Nanobody mutations against a nuclear transport factor 2 family protein

The target is a nuclear transport factor 2 family protein, or possibly one domain of it: MIDTQEGFHKYLHDFNSGNFYDFVPKYYAEDAIFEKTGYTIHGAQNLADHFSQVLSAVVKEEITLIHYIKKDNLVAVELQIELIAIKDGFYIKDRKKGEKEIFYDTGFYNIENNKIVHARVYRRFTDRDTIDLAKMYGKE

The starting nanobody, numbered sequentially along its chain, is: QVQLVESGGGLVQPGRSLRLSCAASGYFFQFNRFAWYRQAPGKQRELVASINPLGDTEYADSVKGRFTISRDNGKNTVYLQMNSLKPEDTAVYYCNVDALDYWGQGTQVTVSS

In silico complex, binder last:
Amino acid sequence: MIDTQEGFHKYLHDFNSGNFYDFVPKYYAEDAIFEKTGYTIHGAQNLADHFSQVLSAVVKEEITLIHYIKKDNLVAVELQIELIAIKDGFYIKDRKKGEKEIFYDTGFYNIENNKIVHARVYRRFTDRDTIDLAKMYGKE
Amino acid sequence: QVQLVESGGGLVQPGRSLRLSCAASGYFFQFNRFAWYRQAPGKQRELVASINPLGDTEYADSVKGRFTISRDNGKNTVYLQMNSLKPEDTAVYYCNVDALDYWGQGTQVTVSS
Repeated sequence: MIDTQEGFHKYLHDFNSGNFYDFVPKYYAEDAIFEKTGYTIHGAQNLADHFSQVLSAVVKEEITLIHYIKKDNLVAVELQIELIAIKDGFYIKDRKKGEKEIFYDTGFYNIENNKIVHARVYRRFTDRDTIDLAKMYGKE
Repeated sequence: QVQLVESGGGLVQPGRSLRLSCAASGYFFQFNRFAWYRQAPGKQRELVASINPLGDTEYADSVKGRFTISRDNGKNTVYLQMNSLKPEDTAVYYCNVDALDYWGQGTQVTVSS
């Protein structure tokens, strides 16, 4: 699935549609591990809950593929994330509706049996205040 | 499934204290802002206090200095310490996950002589 560039574009299209309880089982193994700054998510159910109840509750993200590299069962990507707050709320920091921010992520995805079993995401922030707050986000 | 269960309400005399608890279930606790709202009969629901994942708090002017919101991520619980209670604090108090519009069932606080 995501082991081709065309497959990764479809992955992003499906992610941008926002139906995470269908999206996550389609692409992720049941016991997949998702690592990000400050926290690790264990299992597809928790990942779907995170996307639905933490991310999309406050913000909408539009993700664009910048670079795609594949070697064997490892996919590496560079992504642009355009984020807009769709309501007042907390995501990484307190946000007001309409607030925008751009991130650039690097992602490494390990694939087994046509599913993501391990994802590691590294985020470059473009806002200094967000950088300081992101170190606290998701701790404990 | 996300569940919020409030407890700690009751009938107390003016000047006394109560501590409300909101036990949360589900994955989302450590990543979300929580709030306490209250609603008196015939009135609109109003924000009392909120706390974000970083520990930053906000209070309605009518409760500043008397009420303290806190959270314990280890217990997935949000608290509201209510000191120096007044009759106008009488209401049903609701715990809320702001971004998700999830509400508990409420706990009654009655402040009366």

Every structure and binding call here is computed, and none has been measured.

Round 1 changes the binder's asparagine 32 to isoleucine in CDR1 and glutamate 58 to lysine in CDR2. My read on the pair is a predicted gain in affinity. Asn32 only grazes the target's Gln53 and Val54, and Ile32 has no steady contact. Glu58 has none either, while Lys58 just reaches the target's Asp94. Elsewhere, the binder's Phe28 gains packing on target Val54, and its Arg33 on target Gly89. A positive charge may suit the neighborhood of Asp94, but neither mutation can take the credit alone. Both carry forward into the running best.

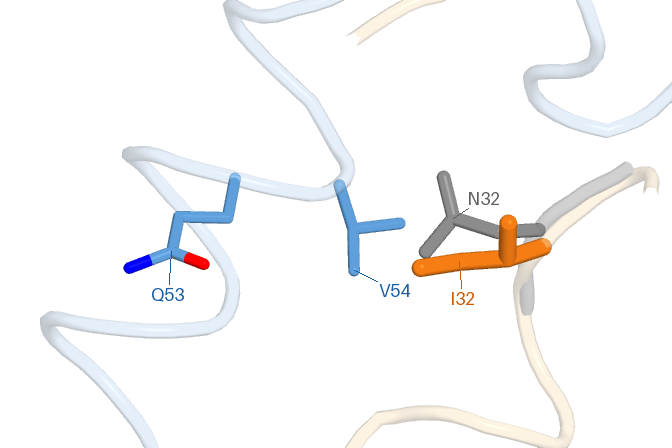
Asparagine 32 to isoleucine beside target Gln53 and Val54, with the old side chain in gray, the new one in orange and target residues in blue. The close-ups each come from a single predicted structure, whose polar contacts are dashed; a bond that most other predictions lack is treated as absent in the text.

Round 2 changes phenylalanine 28 to isoleucine in CDR1, and the result is probably a better binder by prediction. Phe28 packs against the target's helical residues Gln53 and Val54. Ile28 keeps both and adds Asp49. As this is the only mutation, the gain belongs to it, plausibly because a compact, branched hydrophobic side chain fits the helix surface better than a flat ring. Ile28 joins the running best.

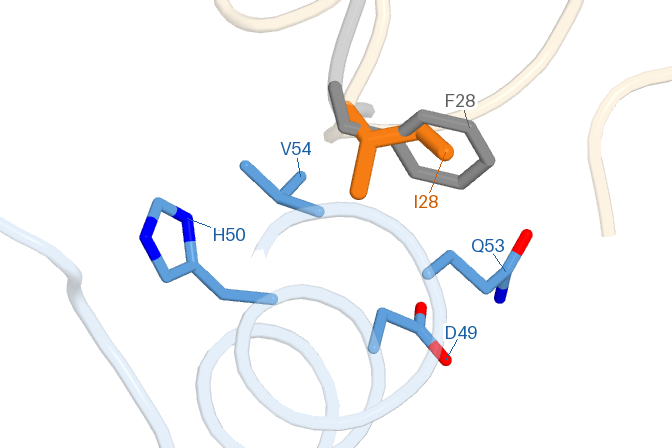
Phenylalanine 28 to isoleucine, with target Asp49, His50, Gln53 and Val54.

Round 3 changes tyrosine 27 to aspartate and isoleucine 32 to leucine, both in CDR1. From what the model says, this likely enhances binding. Tyr27 lies against the target's Ile41, Asn46 and His50, whereas Asp27 lies against Asn46 and Asp49, bringing two negative charges close together. Position 32 skims target Gln53 and Val54 with either side chain, and the binder's Leu100 loses its packing on target Ala57. These contacts do not explain the gain. Both mutations are kept.

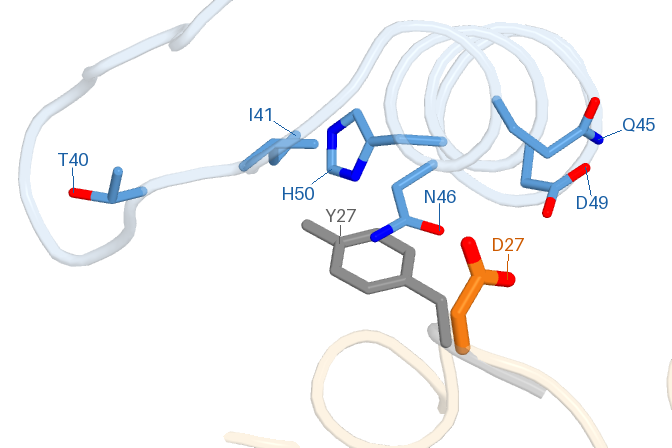
Tyrosine 27 to aspartate, with target Thr40, Ile41, Gln45, Asn46, Asp49 and His50.

Round 4 changes aspartate 27 back to tyrosine and phenylalanine 31 to tyrosine, also in CDR1. The predicted outcome is a loss of binding to the target. Tyr27 trades target Asp49 for Ile41 and keeps Asn46. Tyr31 packs on the same target residues as Phe31: Tyr39 on a strand, and His50 and Val54 on the helix. The added hydroxyl may be awkward in this largely hydrophobic spot, or the loss may come from undoing Asp27. The running best stands.

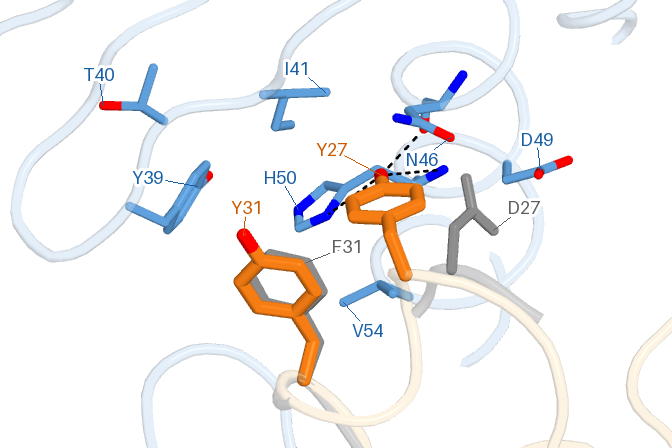
Phenylalanine 31 to tyrosine and aspartate 27 to tyrosine, with target Tyr39, Thr40, Ile41, Asn46, Asp49, His50 and Val54.

Round 5 changes phenylalanine 31 to leucine and leucine 32 to isoleucine. In this variant, the binder's modelled hold on the target is much weaker. Leu31 retains target Tyr39 and Val54 but loses His50, and position 32 stays at the fringe. The binder's Asp27 stops packing on target Asp49, while its Leu100 regains Ala57. Since Ile32 appears in earlier running bests, I suspect the loss of the ring at 31, though it is not isolated. Neither mutation is kept.

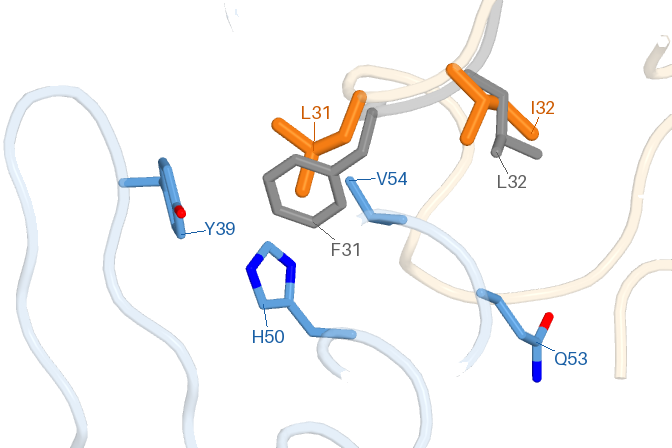
Phenylalanine 31 to leucine and leucine 32 to isoleucine, with target Tyr39, His50, Gln53 and Val54.

Round 6 changes proline 53 to glycine in CDR2 and leucine 100 to phenylalanine in CDR3. This pair is predicted to weaken affinity sharply. In the running best, Pro53 rests on the target's Phe90 and Leu100 on its Gln53. The variant cannot be placed confidently, so there are no new contacts to compare. Glycine removes a packing surface and loosens the backbone, while phenylalanine needs more room, and either could matter. Both are dropped.

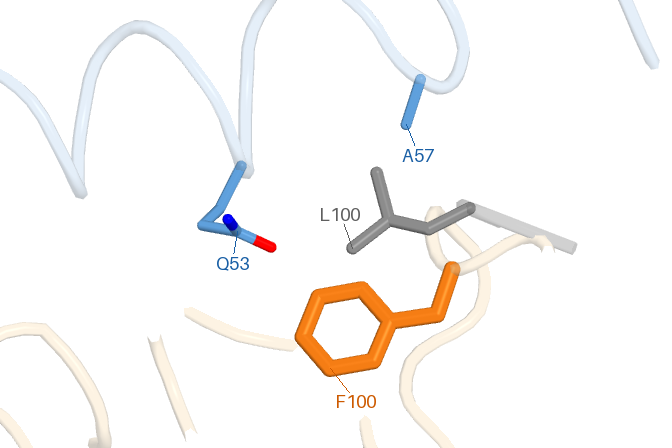
Leucine 100 to phenylalanine, with target Gln53 and Ala57.

Round 7 changes phenylalanine 31 to methionine and proline 53 to glycine. My read here is a large predicted loss in affinity. No reliable complex emerges. The mutations alter two separate contact areas, Phe31 against the target's Tyr39, His50 and Val54, and Pro53 against its Phe90. Each replaces a rigid ring with something flexible, which may leave too little to seat the binder. The running best is unchanged.

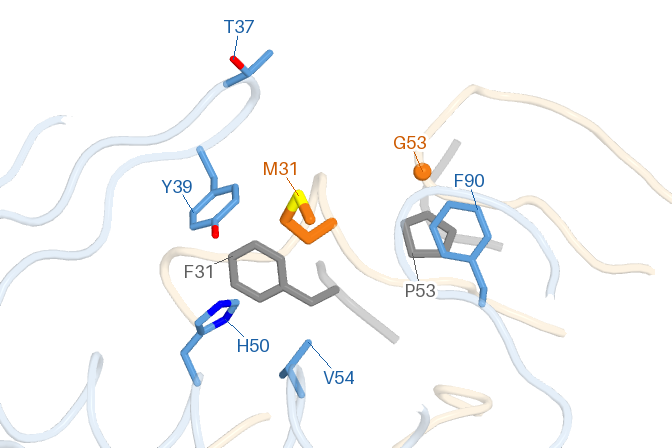
Phenylalanine 31 to methionine and proline 53 to glycine, with target Thr37, Tyr39, His50, Val54 and Phe90.

Round 8 changes proline 53 to lysine and tyrosine 102 to aspartate in CDR3, giving what is probably a far worse binder in the model. Its position on the target is uncertain. Pro53 packs on target Phe90 beforehand, while Tyr102 only brushes target Gln53. A long, charged lysine seems a poor substitute for proline against an aromatic ring, but Asp102 could also contribute. Neither goes forward.

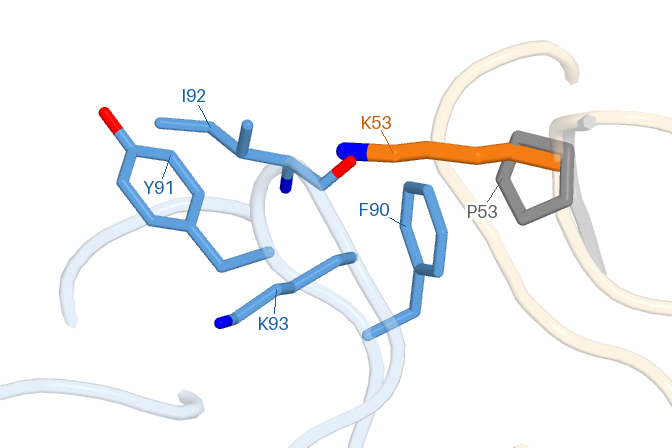
Proline 53 to lysine, with the variant laid onto the earlier design's pose beside target Phe90, Tyr91, Ile92 and Lys93.

Round 9 changes aspartate 27 to phenylalanine and phenylalanine 31 to isoleucine. According to the model, this likely diminishes binding a great deal. Phe27 loses the contacts with target Asn46 and Asp49 and finds no steady replacement. Ile31 holds only target Tyr39, giving up His50 and Val54. The binder's Ile28 also moves, leaving target Asp49, Gln53 and Val54 for Tyr39, Ile41 and His50. CDR1 appears to shift, with Ile28 partly taking the place of Phe31. The variant is set aside.

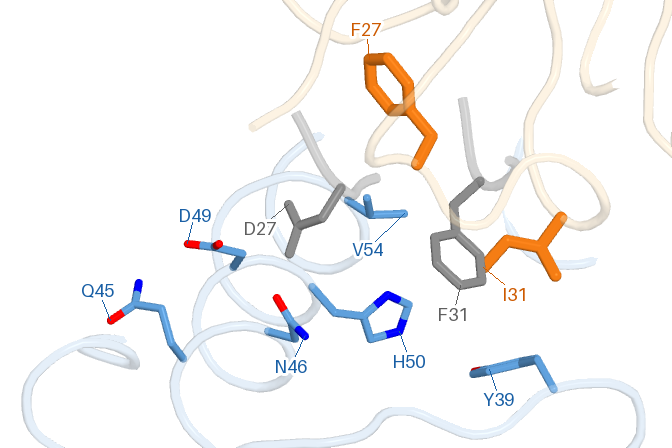
Phenylalanine 31 to isoleucine and aspartate 27 to phenylalanine, with target Tyr39, Gln45, Asn46, Asp49, His50 and Val54.

Round 10 changes leucine 32 and leucine 100 each to phenylalanine. The computed outcome is a large loss of binding. Phe32 packs on target Val54, which Leu32 only skims, and Phe100 adds target Ala57 to Gln53. However, the binder's Asp27 comes away from target Asn46 and Asp49. The bulkier rings may gain local contact at the cost of the overall fit along the helix. Both leucines stay.

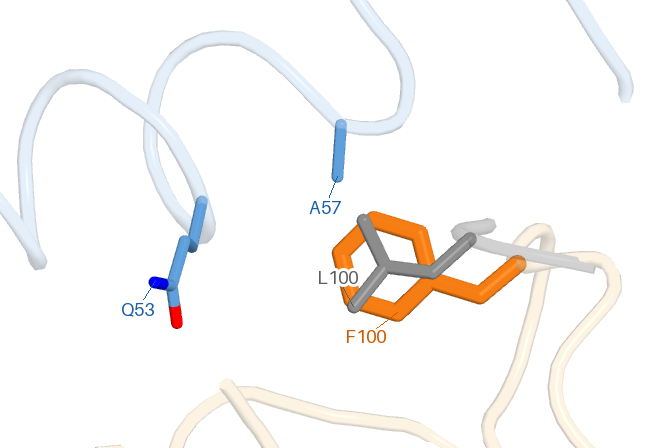
Leucine 100 to phenylalanine, shown with target Gln53 and Ala57.

Round 11 changes leucine 32 to isoleucine and aspartate 98 to alanine in CDR3. The variant's hold on the target is expected to be far weaker. Position 32 remains marginal. Asp98 lightly touches the target's Asp88 and Gly89, and Ala98 has no steady contact. The binder's Arg33 loses target Gly89, while its Leu54 picks up target Leu133 and Tyr137 and its Leu100 picks up Ala57. Such small local changes hardly explain the drop. Asp98 might help position the binder's loops, but Ile32 cannot be excluded. Neither mutation is retained.

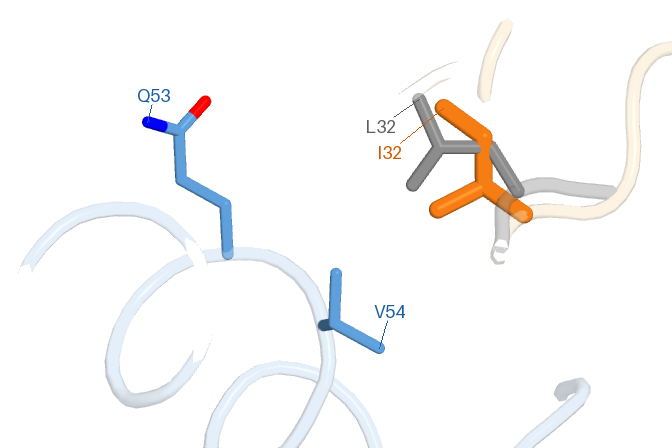
Leucine 32 to isoleucine, with the old binder laid onto the new pose beside target Gln53 and Val54.

Round 12 changes leucine 54 to valine in CDR2 and alanine 99 to tyrosine in CDR3. Together they are predicted to leave affinity about as it is. Leu54 packs on target Phe90, whereas the shorter Val54 of the binder only grazes Phe90 and Ile92. Tyr99 preserves the backbone hydrogen bond to target Lys87 and adds packing on Val58 and Gly89. The binder's Tyr102 also gains a hydrogen bond to target Gln53. A loss and a gain may cancel, or both may be minor. The running best remains in place.

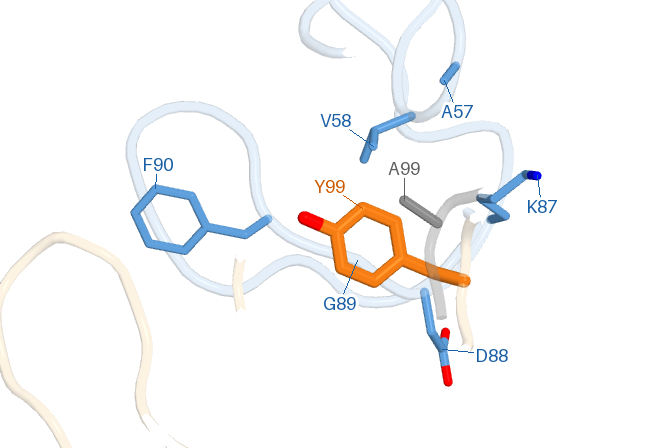
Alanine 99 to tyrosine, with target Ala57, Val58, Lys87, Asp88, Gly89 and Phe90.

Round 13 changes phenylalanine 31 to arginine and aspartate 98 to phenylalanine. I read the prediction as a steep loss in affinity. The model finds no convincing placement. Arginine would bring a charge into the site that Phe31 fills among the target's Tyr39, His50 and Val54, and Phe98 would put bulk where Asp98 just meets target Asp88 and Gly89. Either could be disruptive, and both are discarded.

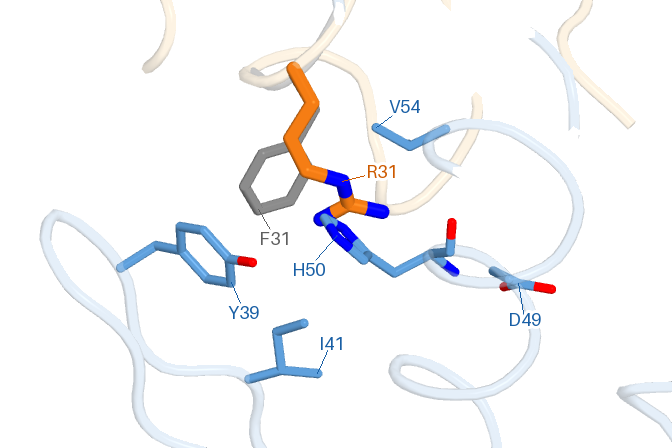
Phenylalanine 31 to arginine, with the variant laid onto the earlier design's pose beside target Tyr39, Ile41, Asp49, His50 and Val54.

Round 14 changes arginine 33 to glutamine in CDR1 and asparagine 52 to leucine in CDR2, and the predicted result is probably a much worse binder. Arg33 packs on target Gly89 and forms a salt bridge with Asp94. Asn52 packs on target Phe90 and hydrogen-bonds to the same Asp94. The variant has no trustworthy pose, plausibly because glutamine lacks the charge and leucine lacks a side-chain donor to satisfy that carboxylate. The original residues stay.

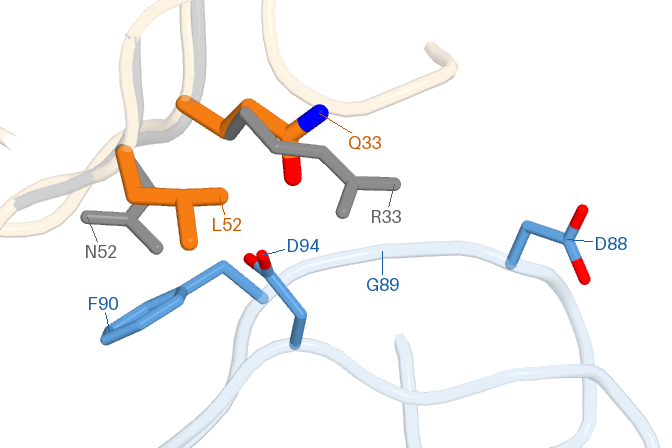
Arginine 33 to glutamine and asparagine 52 to leucine, with the variant laid onto the earlier design's pose beside target Asp88, Gly89, Phe90 and Asp94.

Round 15 changes only leucine 100 to phenylalanine. The model says this likely diminishes binding severely. Leu100 packs on target Gln53, which Phe100 hardly reaches here. The binder's Arg33 gains target Phe90 and its Asp101 gains a salt bridge to target Lys87, but its Asp27 leaves target Asp49, as in round 10. The ring may shift how the binder sits. This mutation could by itself account for the losses in rounds 6 and 10, so those say little about their partner mutations. Leu100 is retained.

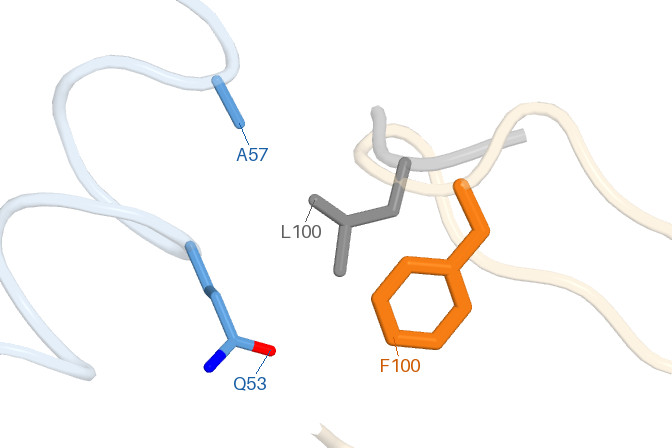
Leucine 100 to phenylalanine beside target Gln53 and Ala57.

Round 16 changes only asparagine 52 to glutamine. The modelled outcome is a large loss of binding, with no dependable pose. Glutamine keeps the amide but is one carbon longer, which suggests that packing on target Phe90 while hydrogen-bonding to Asp94 requires the exact reach of asparagine. This sensitivity also means round 14 cannot establish the separate worth of Arg33. Asn52 stays.

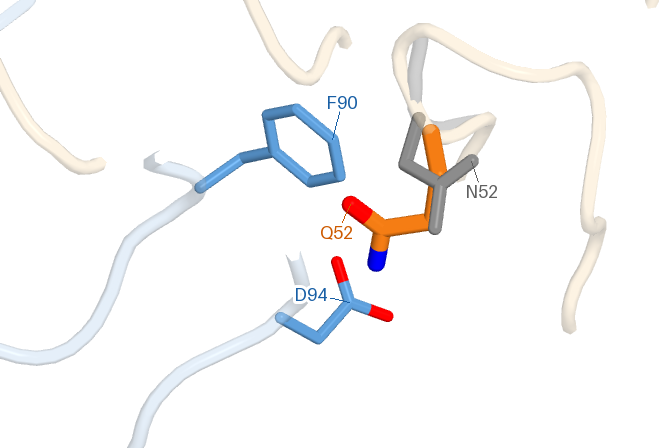
Asparagine 52 to glutamine, with the variant laid onto the earlier design's pose beside target Phe90 and Asp94.

The best design overall comes from round 3. It carries Asp27, Ile28, Leu32 and Lys58, has a confidently modelled interface, and is predicted to bind far better than the start.

Its sequence is: QVQLVESGGGLVQPGRSLRLSCAASGDIFQFLRFAWYRQAPGKQRELVASINPLGDTKYADSVKGRFTISRDNGKNTVYLQMNSLKPEDTAVYYCNVDALDYWGQGTQVTVSS

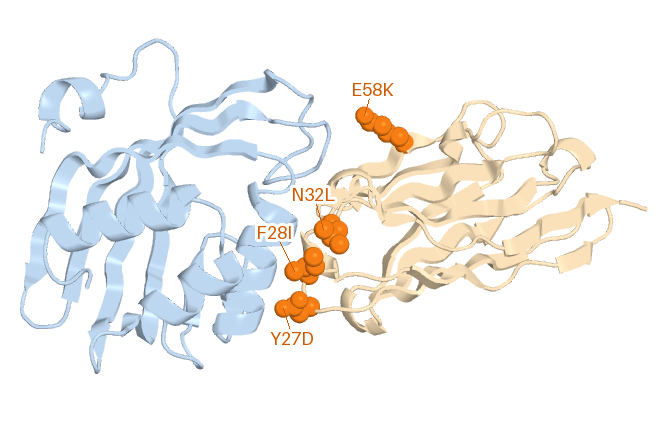
The whole final complex, with the target in pale blue, the binder in pale orange and the side chains that differ from the start as orange spheres.

The predictions favor a binder that covers two areas of this target. Along the helix from Asn46 to Val54 and the neighboring Tyr39, they favor a compact hydrophobic isoleucine at binder position 28 and leucine at 100, each better than phenylalanine in a single-mutation comparison. Position 31 appears to want phenylalanine, since every variant replacing it fares worse, though always with a second mutation. Asp27 with Leu32 is the favored pairing despite the nearby target Asp49.

At the target loop from Lys87 to Asp94, the predictions favor a short amide, Asn52, between Phe90 and Asp94, with positively charged Arg33 also meeting Asp94 and nonpolar Pro53 and Leu54 against Phe90. Position 99 binds target Lys87 through its backbone and appears to tolerate a larger side chain. The clearest things to avoid are phenylalanine at 100 and a longer amide at 52. Paired mutations also argue, less firmly, against replacing Phe31, Pro53 or Asp98.